# Fitting a helical minibinder to a Streptomyces nucleoside 2-deoxyribosyltransferase

This site on nucleoside 2-deoxyribosyltransferase from Streptomyces posed a problem of mixed chemistry. Aromatic rings, prolines and leucines lay among charged side chains and exposed backbone, so a binder had to cover nonpolar surface while accommodating polar groups that would otherwise face water.

Target sequence: MNHYIYSIMPVSSDEDYYEKRAGLSSAAEEFNLSVHFPLDRGLPETGKEFDLARVVSELKQAALVIADLSLERPSCYYELGLAQALGAQVALIARSGTNIHQAFGRNSVTEFRNLPEYPSVVRRILLDARLEA

Starting minibinder, 72 residues: HLTDEDVAEFEGFKPAYRELVNHIKALAAEGAQAPEVLNLKKYAYDFYGAMRDKFGSLDMSEPERDAKQLEN

Modelled complex:
Amino acid sequence: MNHYIYSIMPVSSDEDYYEKRAGLSSAAEEFNLSVHFPLDRGLPETGKEFDLARVVSELKQAALVIADLSLERPSCYYELGLAQALGAQVALIARSGTNIHQAFGRNSVTEFRNLPEYPSVVRRILLDARLEA
Amino acid sequence: HLTDEDVAEFEGFKPAYRELVNHIKALAAEGAQAPEVLNLKKYAYDFYGAMRDKFGSLDMSEPERDAKQLEN
């Protein structure tokens, strides 16, 4: 019966994946939310392990989709586009200095300057999403 | 031009795209004018366009055939 966050984020290309996963989980727990992470599902970039039906179902039921665009991964952009087409509530996050395409609404992207700042920035995102609900 | 990693990525996106198209077709059978179906069709066309822009030097015949299945 818990609400959850759907996390879209780089995996194999991001050395900080596990620390980000821990930070987002900790922040979500403060709001009684669990998080669905990419390693717990298939990824489009692996093709054969991508389970579209599961991804569609999870995106439609998520309380919030958080997409990390820091490494500009095509799989992240494509899951983001799917989430938007399904009408999901989406928040964008990226490391400062990321070359983010203007087509993705750069002015709506929340930035974190370095890894230690990541937990507080994601907590801010969760707080803001609850205030607007 | 395209790296070996780009080619592998394209090969992964081909079956993912086919699954997207098949999903949309199943939903369309229940209601072709449903807002979700129309939104997903637009995304599917945009996704095809993005594949062509990045991977157009590769064999796009399968994604092109899949995308055509969504035409009225």

All structures were modeled, and the effects on binding are estimates that have not been tested experimentally. Each candidate was compared with its parent, the best design up to that point, and every mutation was in the binder.

## The central patch around target Tyr78

Phe13Leu, in binder helix 1, was predicted to stabilize the complex greatly. Phenylalanine had rested against target Pro74 and Tyr78, and leucine kept both while adding Ser75. Elsewhere, binder Glu5 gained a hydrogen bond to the backbone of target Ser13, and binder Asp46 reached target Ala103. The smaller side chain may have let the helices settle more closely. This candidate became the parent.

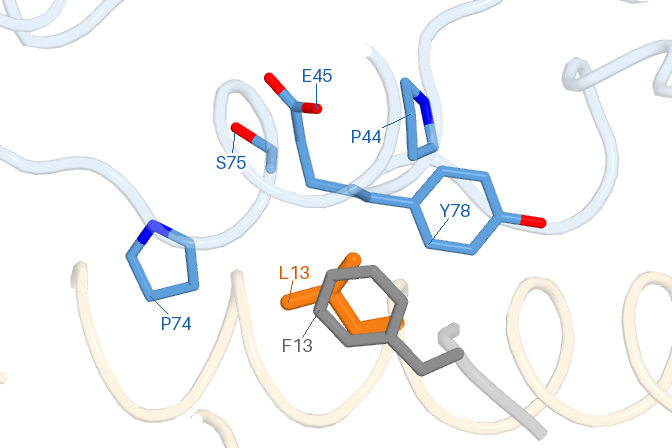
Phe13Leu beside target Pro74, Ser75 and Tyr78, with the old side chain gray, the new one orange and target residues blue. The close-ups each come from a single predicted structure, whose polar contacts are dashed; only those that persist from model to model count as bonds in the text.

Ala16Leu, a turn along the same helix, was predicted to destabilize the complex severely and was dropped. Alanine had touched target Pro44, Phe50 and Tyr78, whereas leucine lost Pro44. Binder Glu5 also left target Ser13, and binder Asp6 lost its salt bridge to target Arg73, suggesting that leucine displaced the start of the helix.

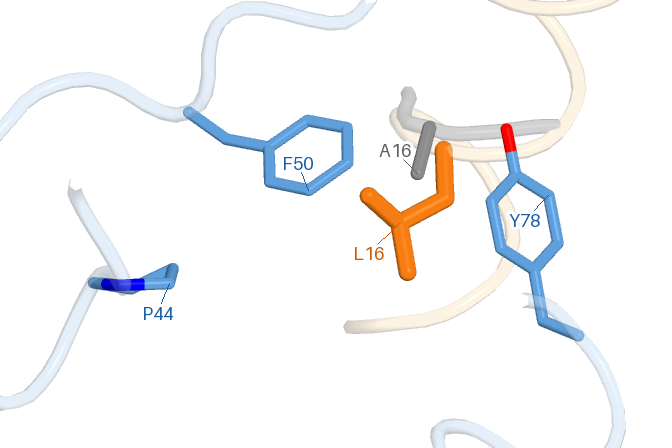
Ala16Leu with target Pro44, Phe50 and Tyr78.

In helix 2, Tyr43Trp gave a less stable predicted complex, so tyrosine stayed. It had hydrogen-bonded to the backbone of target Tyr78 and lain against that residue, Gly81, Leu82, Ala85 and Phe104. Tryptophan reached target Tyr77 but gave up the hydrogen bond, Leu82 and Ala85. Binder Asp46 and Phe47 lost contacts too, as though the larger ring disturbed its neighbors.

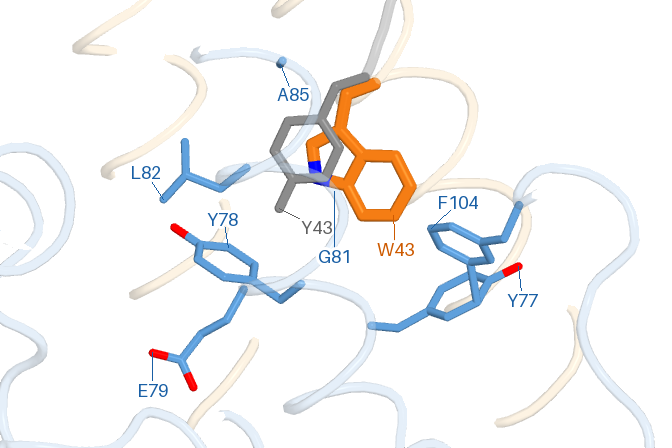
Tyr43Trp among target Tyr77, Tyr78, Gly81, Leu82, Ala85 and Phe104.

A large destabilization was predicted for Leu13His. The binder could no longer be placed reliably, leaving no new contacts to interpret. A polar imidazole plausibly made a poor substitute for leucine against the rings of target Pro74 and Tyr78.

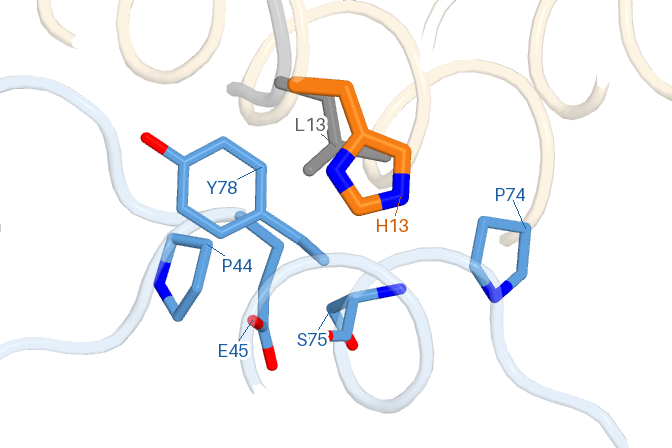
Leu13His laid onto the parent's pose, near target Pro74, Ser75 and Tyr78.

Leu13Tyr was also predicted to destabilize the complex sharply, and leucine was retained. The binding geometry was again uncertain, but the earlier result with phenylalanine suggested that aromatic rings fitted this spot less well than a branched aliphatic chain.

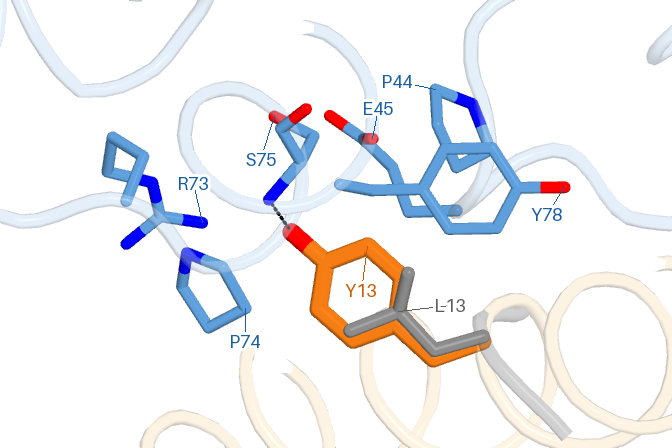
Leu13Tyr with target Pro44, Arg73, Pro74, Ser75 and Tyr78.

## Helix 1 and the flanking target loops

For Glu19Trp, the prediction was a far less stable complex, and the parent stood. Glutamate had only grazed target Phe50 and Leu52. Those hydrophobic neighbors might have seemed suitable for an indole, but no dependable binding arrangement emerged, so contacts could not explain the result.

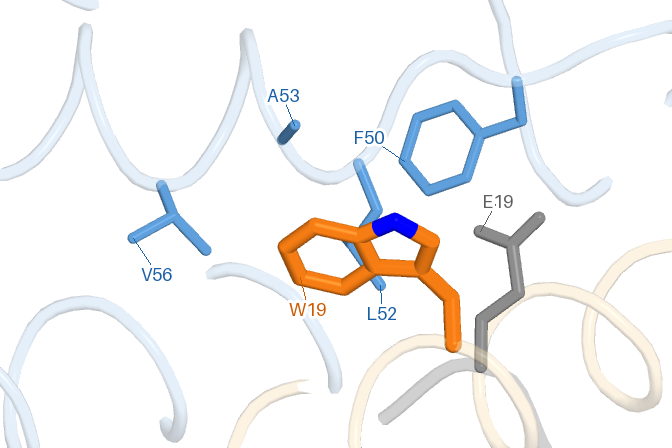
Glu19Trp near target Phe50, Leu52 and Val56.

Glu19Gln was predicted to stabilize the complex and was carried forward. Glutamine settled against target Phe50 and Leu52 and hydrogen-bonded to their backbone, although binder Leu40 lost touch with target Leu86. An amide can donate hydrogen bonds, unlike a carboxylate, and costs less to remove from water. Either property could have helped.

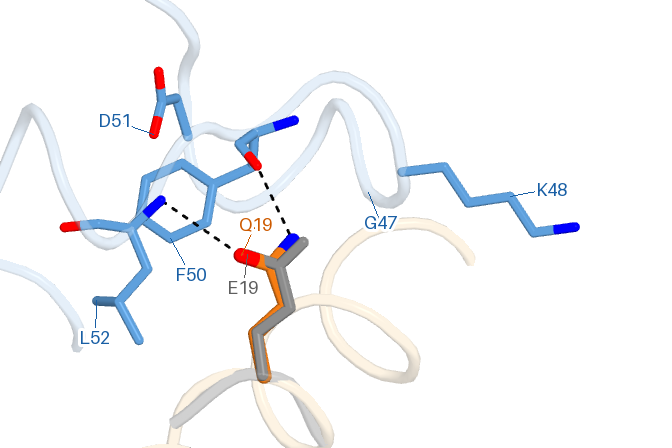
Glu19Gln alongside target Phe50, Asp51 and Leu52.

Asp6Glu, near the start of helix 1, destabilized the modeled complex and was set aside. Aspartate had formed a salt bridge with target Arg73, while glutamate found no lasting partner. Binder Glu9 also lost a hydrogen bond to target Ser75, and binder Leu13 lost target Pro74. With the charge unchanged, the extra methylene apparently spoiled the geometry.

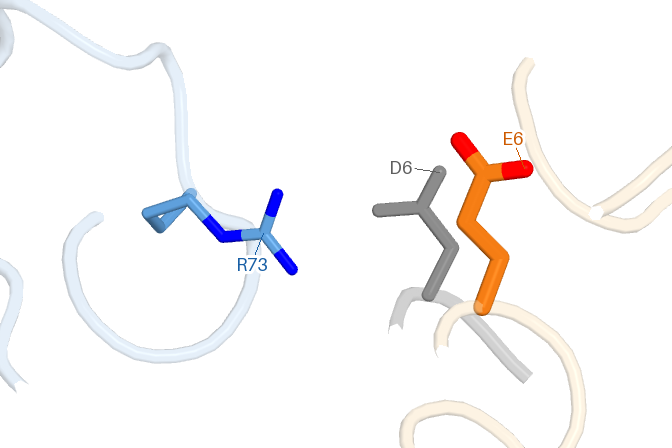
Asp6Glu and target Arg73.

## The aromatic surface under both helices

Ala50Leu, in helix 2, was predicted to make the complex more stable and joined the parent. Alanine had scarcely reached target His101 and Phe104. Leucine lay against both and extended to Pro74 and Tyr77, while binder Asp46 gained contact with target Phe104. The longer side chain probably filled nonpolar space that a methyl group had left open.

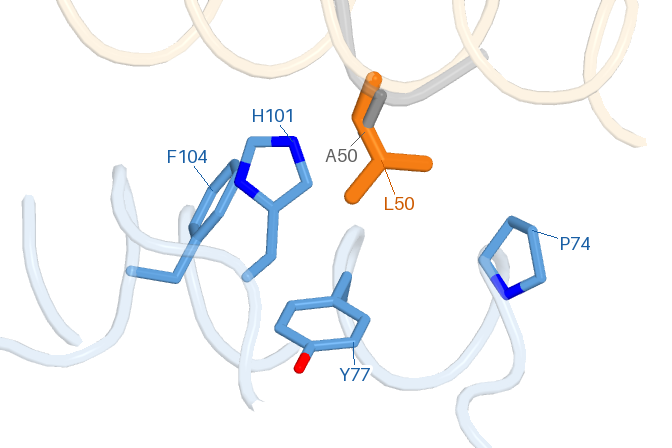
Ala50Leu among target Pro74, Tyr77, His101 and Phe104.

Tyr43Phe left predicted stability essentially unchanged and was not adopted. Removing the hydroxyl cost the hydrogen bond to the backbone of target Tyr78, but the ring covered that residue and kept Gly81, Leu82 and Phe104. Ring packing therefore seemed to matter more than the bond.

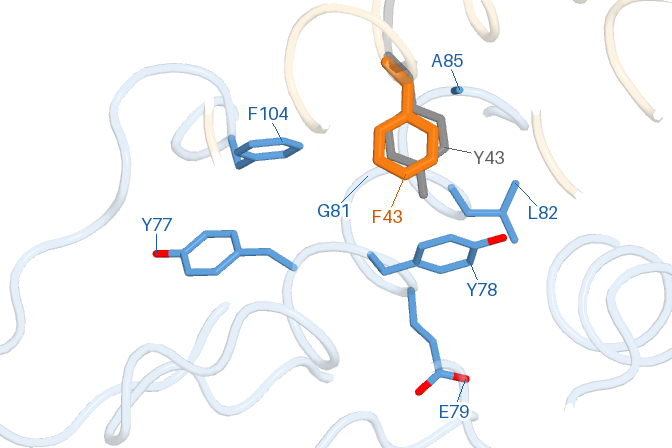
Tyr43Phe with target Tyr78, Gly81, Leu82 and Phe104.

Leu13Trp was predicted to destabilize the complex strongly and was discarded. Tryptophan touched the same target residues as leucine did in this parent: Pro44, Pro74, Ser75 and Tyr78. However, binder Glu5, Asp6 and Glu9 lost polar links to target Ser12, Arg73 and the Ser75 backbone, respectively, and Glu9 approached the similarly charged target Glu45. The bulky indole seemed to fit only at its neighbors' expense.

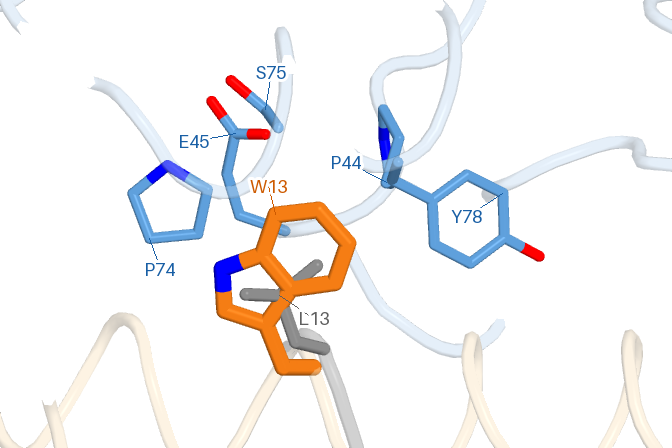
Leu13Trp beside target Pro44, Glu45, Pro74, Ser75 and Tyr78.

With Tyr43His, the complex was predicted to be about as stable as before, and tyrosine remained. Histidine hydrogen-bonded to the backbone of target Tyr78 and Leu82 and preserved most of the ring packing. Binder Gly12 gained a backbone hydrogen bond with target Gly47, while binder Leu13 lost target Tyr78, changes that may have offset each other.

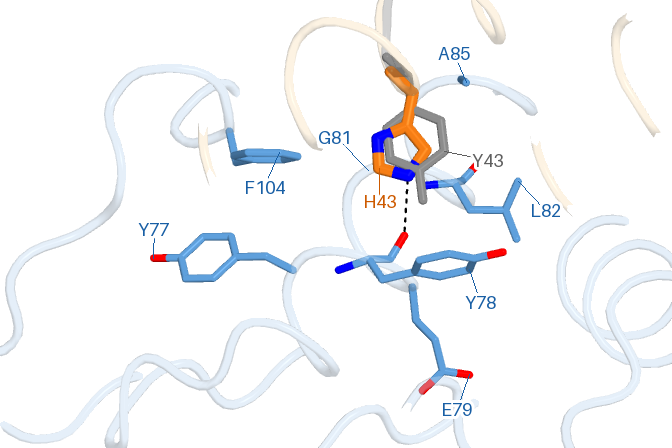
Tyr43His with target Tyr78, Gly81, Leu82 and Phe104.

## Around the borders of the central patch

Gln19Met made no appreciable difference to predicted stability, so glutamine was kept. Methionine gave up the hydrogen bonds to target Phe50 and Leu52 and leaned on Lys48 instead. Those bonds thus appeared replaceable, and the earlier benefit of glutamine may have come partly from removing a charge without adding much bulk.

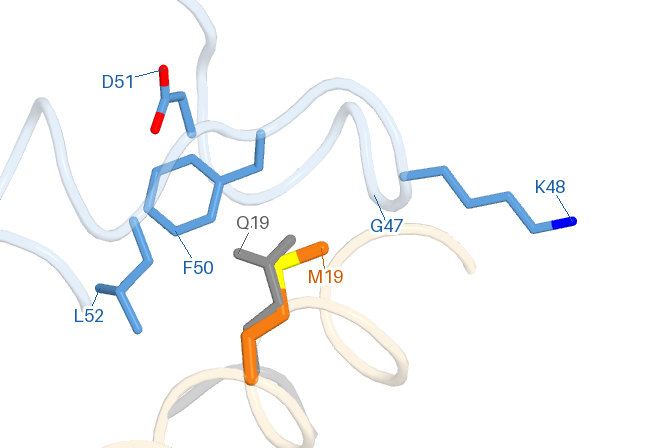
Gln19Met near target Lys48, Phe50 and Leu52.

Leu40Asp, in helix 2, brought a large predicted destabilization and went no further. Leucine had rested on target Ala85, whereas aspartate made no persistent contact. Binder Asn39 also left that alanine, and the salt bridge from binder Glu36 to target Lys60 disappeared. A short, charged side chain was probably costly beside this nonpolar stretch of target helix.

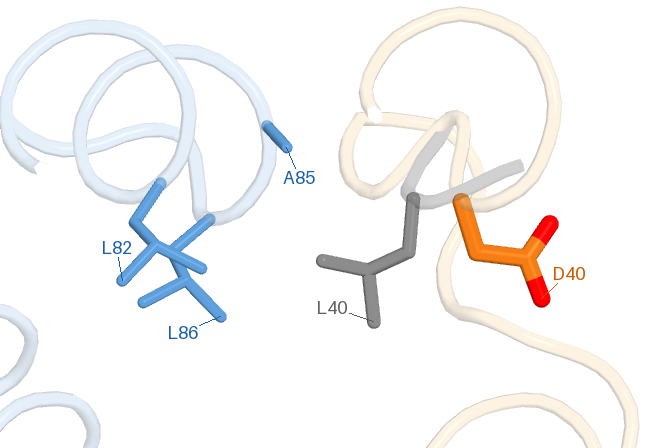
Leu40Asp facing target Leu82, Ala85 and Leu86.

Ala34Ser, in the loop between the binder helices, was predicted to be roughly neutral, and the parent was unchanged. Neither side chain engaged the target steadily, which was consistent with an added hydroxyl mattering little.

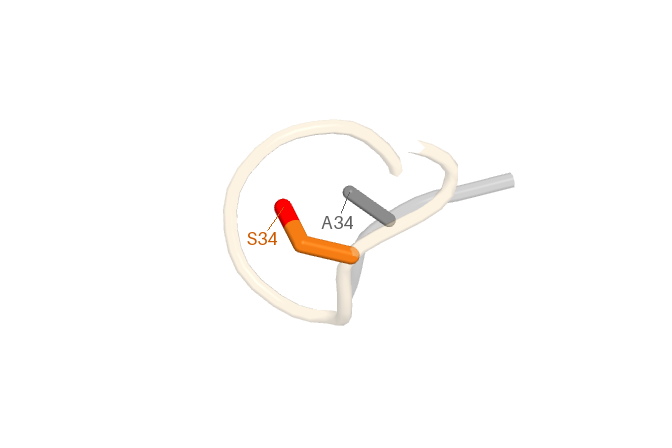
Ala34Ser, with no target residue close enough to be drawn.

Ala16Ile neither stabilized nor destabilized the modeled complex noticeably, and alanine stayed. Isoleucine retained target Pro44, Phe50 and Tyr78, though binder Leu13 lost target Pro44 and binder Gln19 lost its hydrogen bond to target Phe50. Size alone therefore could not explain the result with leucine here. The different branching, or the different parent, may have mattered.

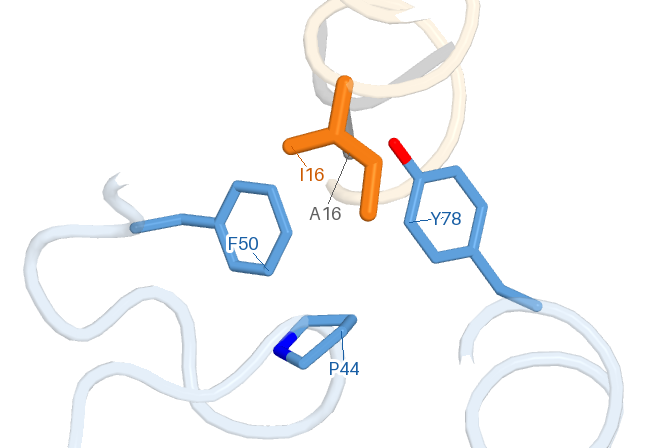
Ala16Ile with target Pro44, Phe50 and Tyr78.

For Ala8Arg, in helix 1, predicted stability was about the same, and the mutation was not kept. Arginine, like alanine, only brushed target Glu45, and the opposite charges formed no salt bridge.

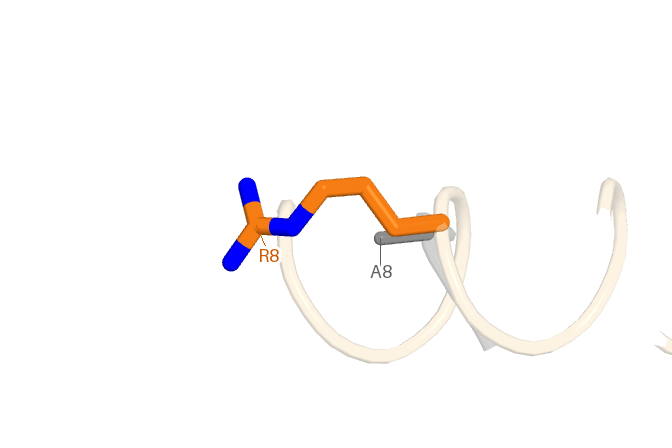
Ala8Arg, with no target residue near enough to be shown.

## What this target wants from a binder

The best design overall was Phe13Leu/Glu19Gln/Ala50Leu. Its interface was modeled with confidence, and its complex was predicted to be far more stable than that of the starting design.

Final sequence: HLTDEDVAEFEGLKPAYRQLVNHIKALAAEGAQAPEVLNLKKYAYDFYGLMRDKFGSLDMSEPERDAKQLEN

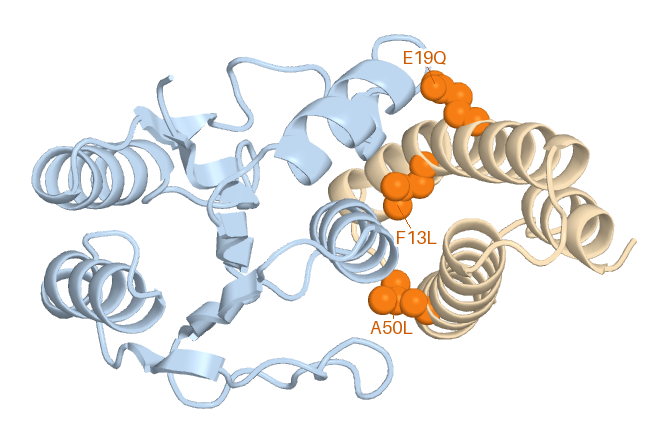
The whole final complex, with the target pale blue, the binder pale orange and the Phe13Leu/Glu19Gln/Ala50Leu side chains as orange spheres.

The predictions favored a closely fitted nonpolar center, with binder Leu13 against target Pro74 and Tyr78, and binder Leu50 reaching target Tyr77, His101 and Phe104. Binder position 43 was best served by a single aromatic ring, whether tyrosine, phenylalanine or histidine. Leucine suited position 40, and alanine sufficed at 16, where isoleucine was tolerated.

Around that center, the models favored an uncharged, flexible side chain such as glutamine or methionine at binder position 19, and aspartate at 6 to pair with target Arg73. They argued against aromatic rings at binder position 13, tryptophan at 19 or 43, leucine at 16, aspartate at 40 and glutamate at 6. Several of these mutations disturbed contacts well beyond their own position, so the favored side chains were generally those that fitted locally while preserving the surrounding hydrogen bonds and salt bridges.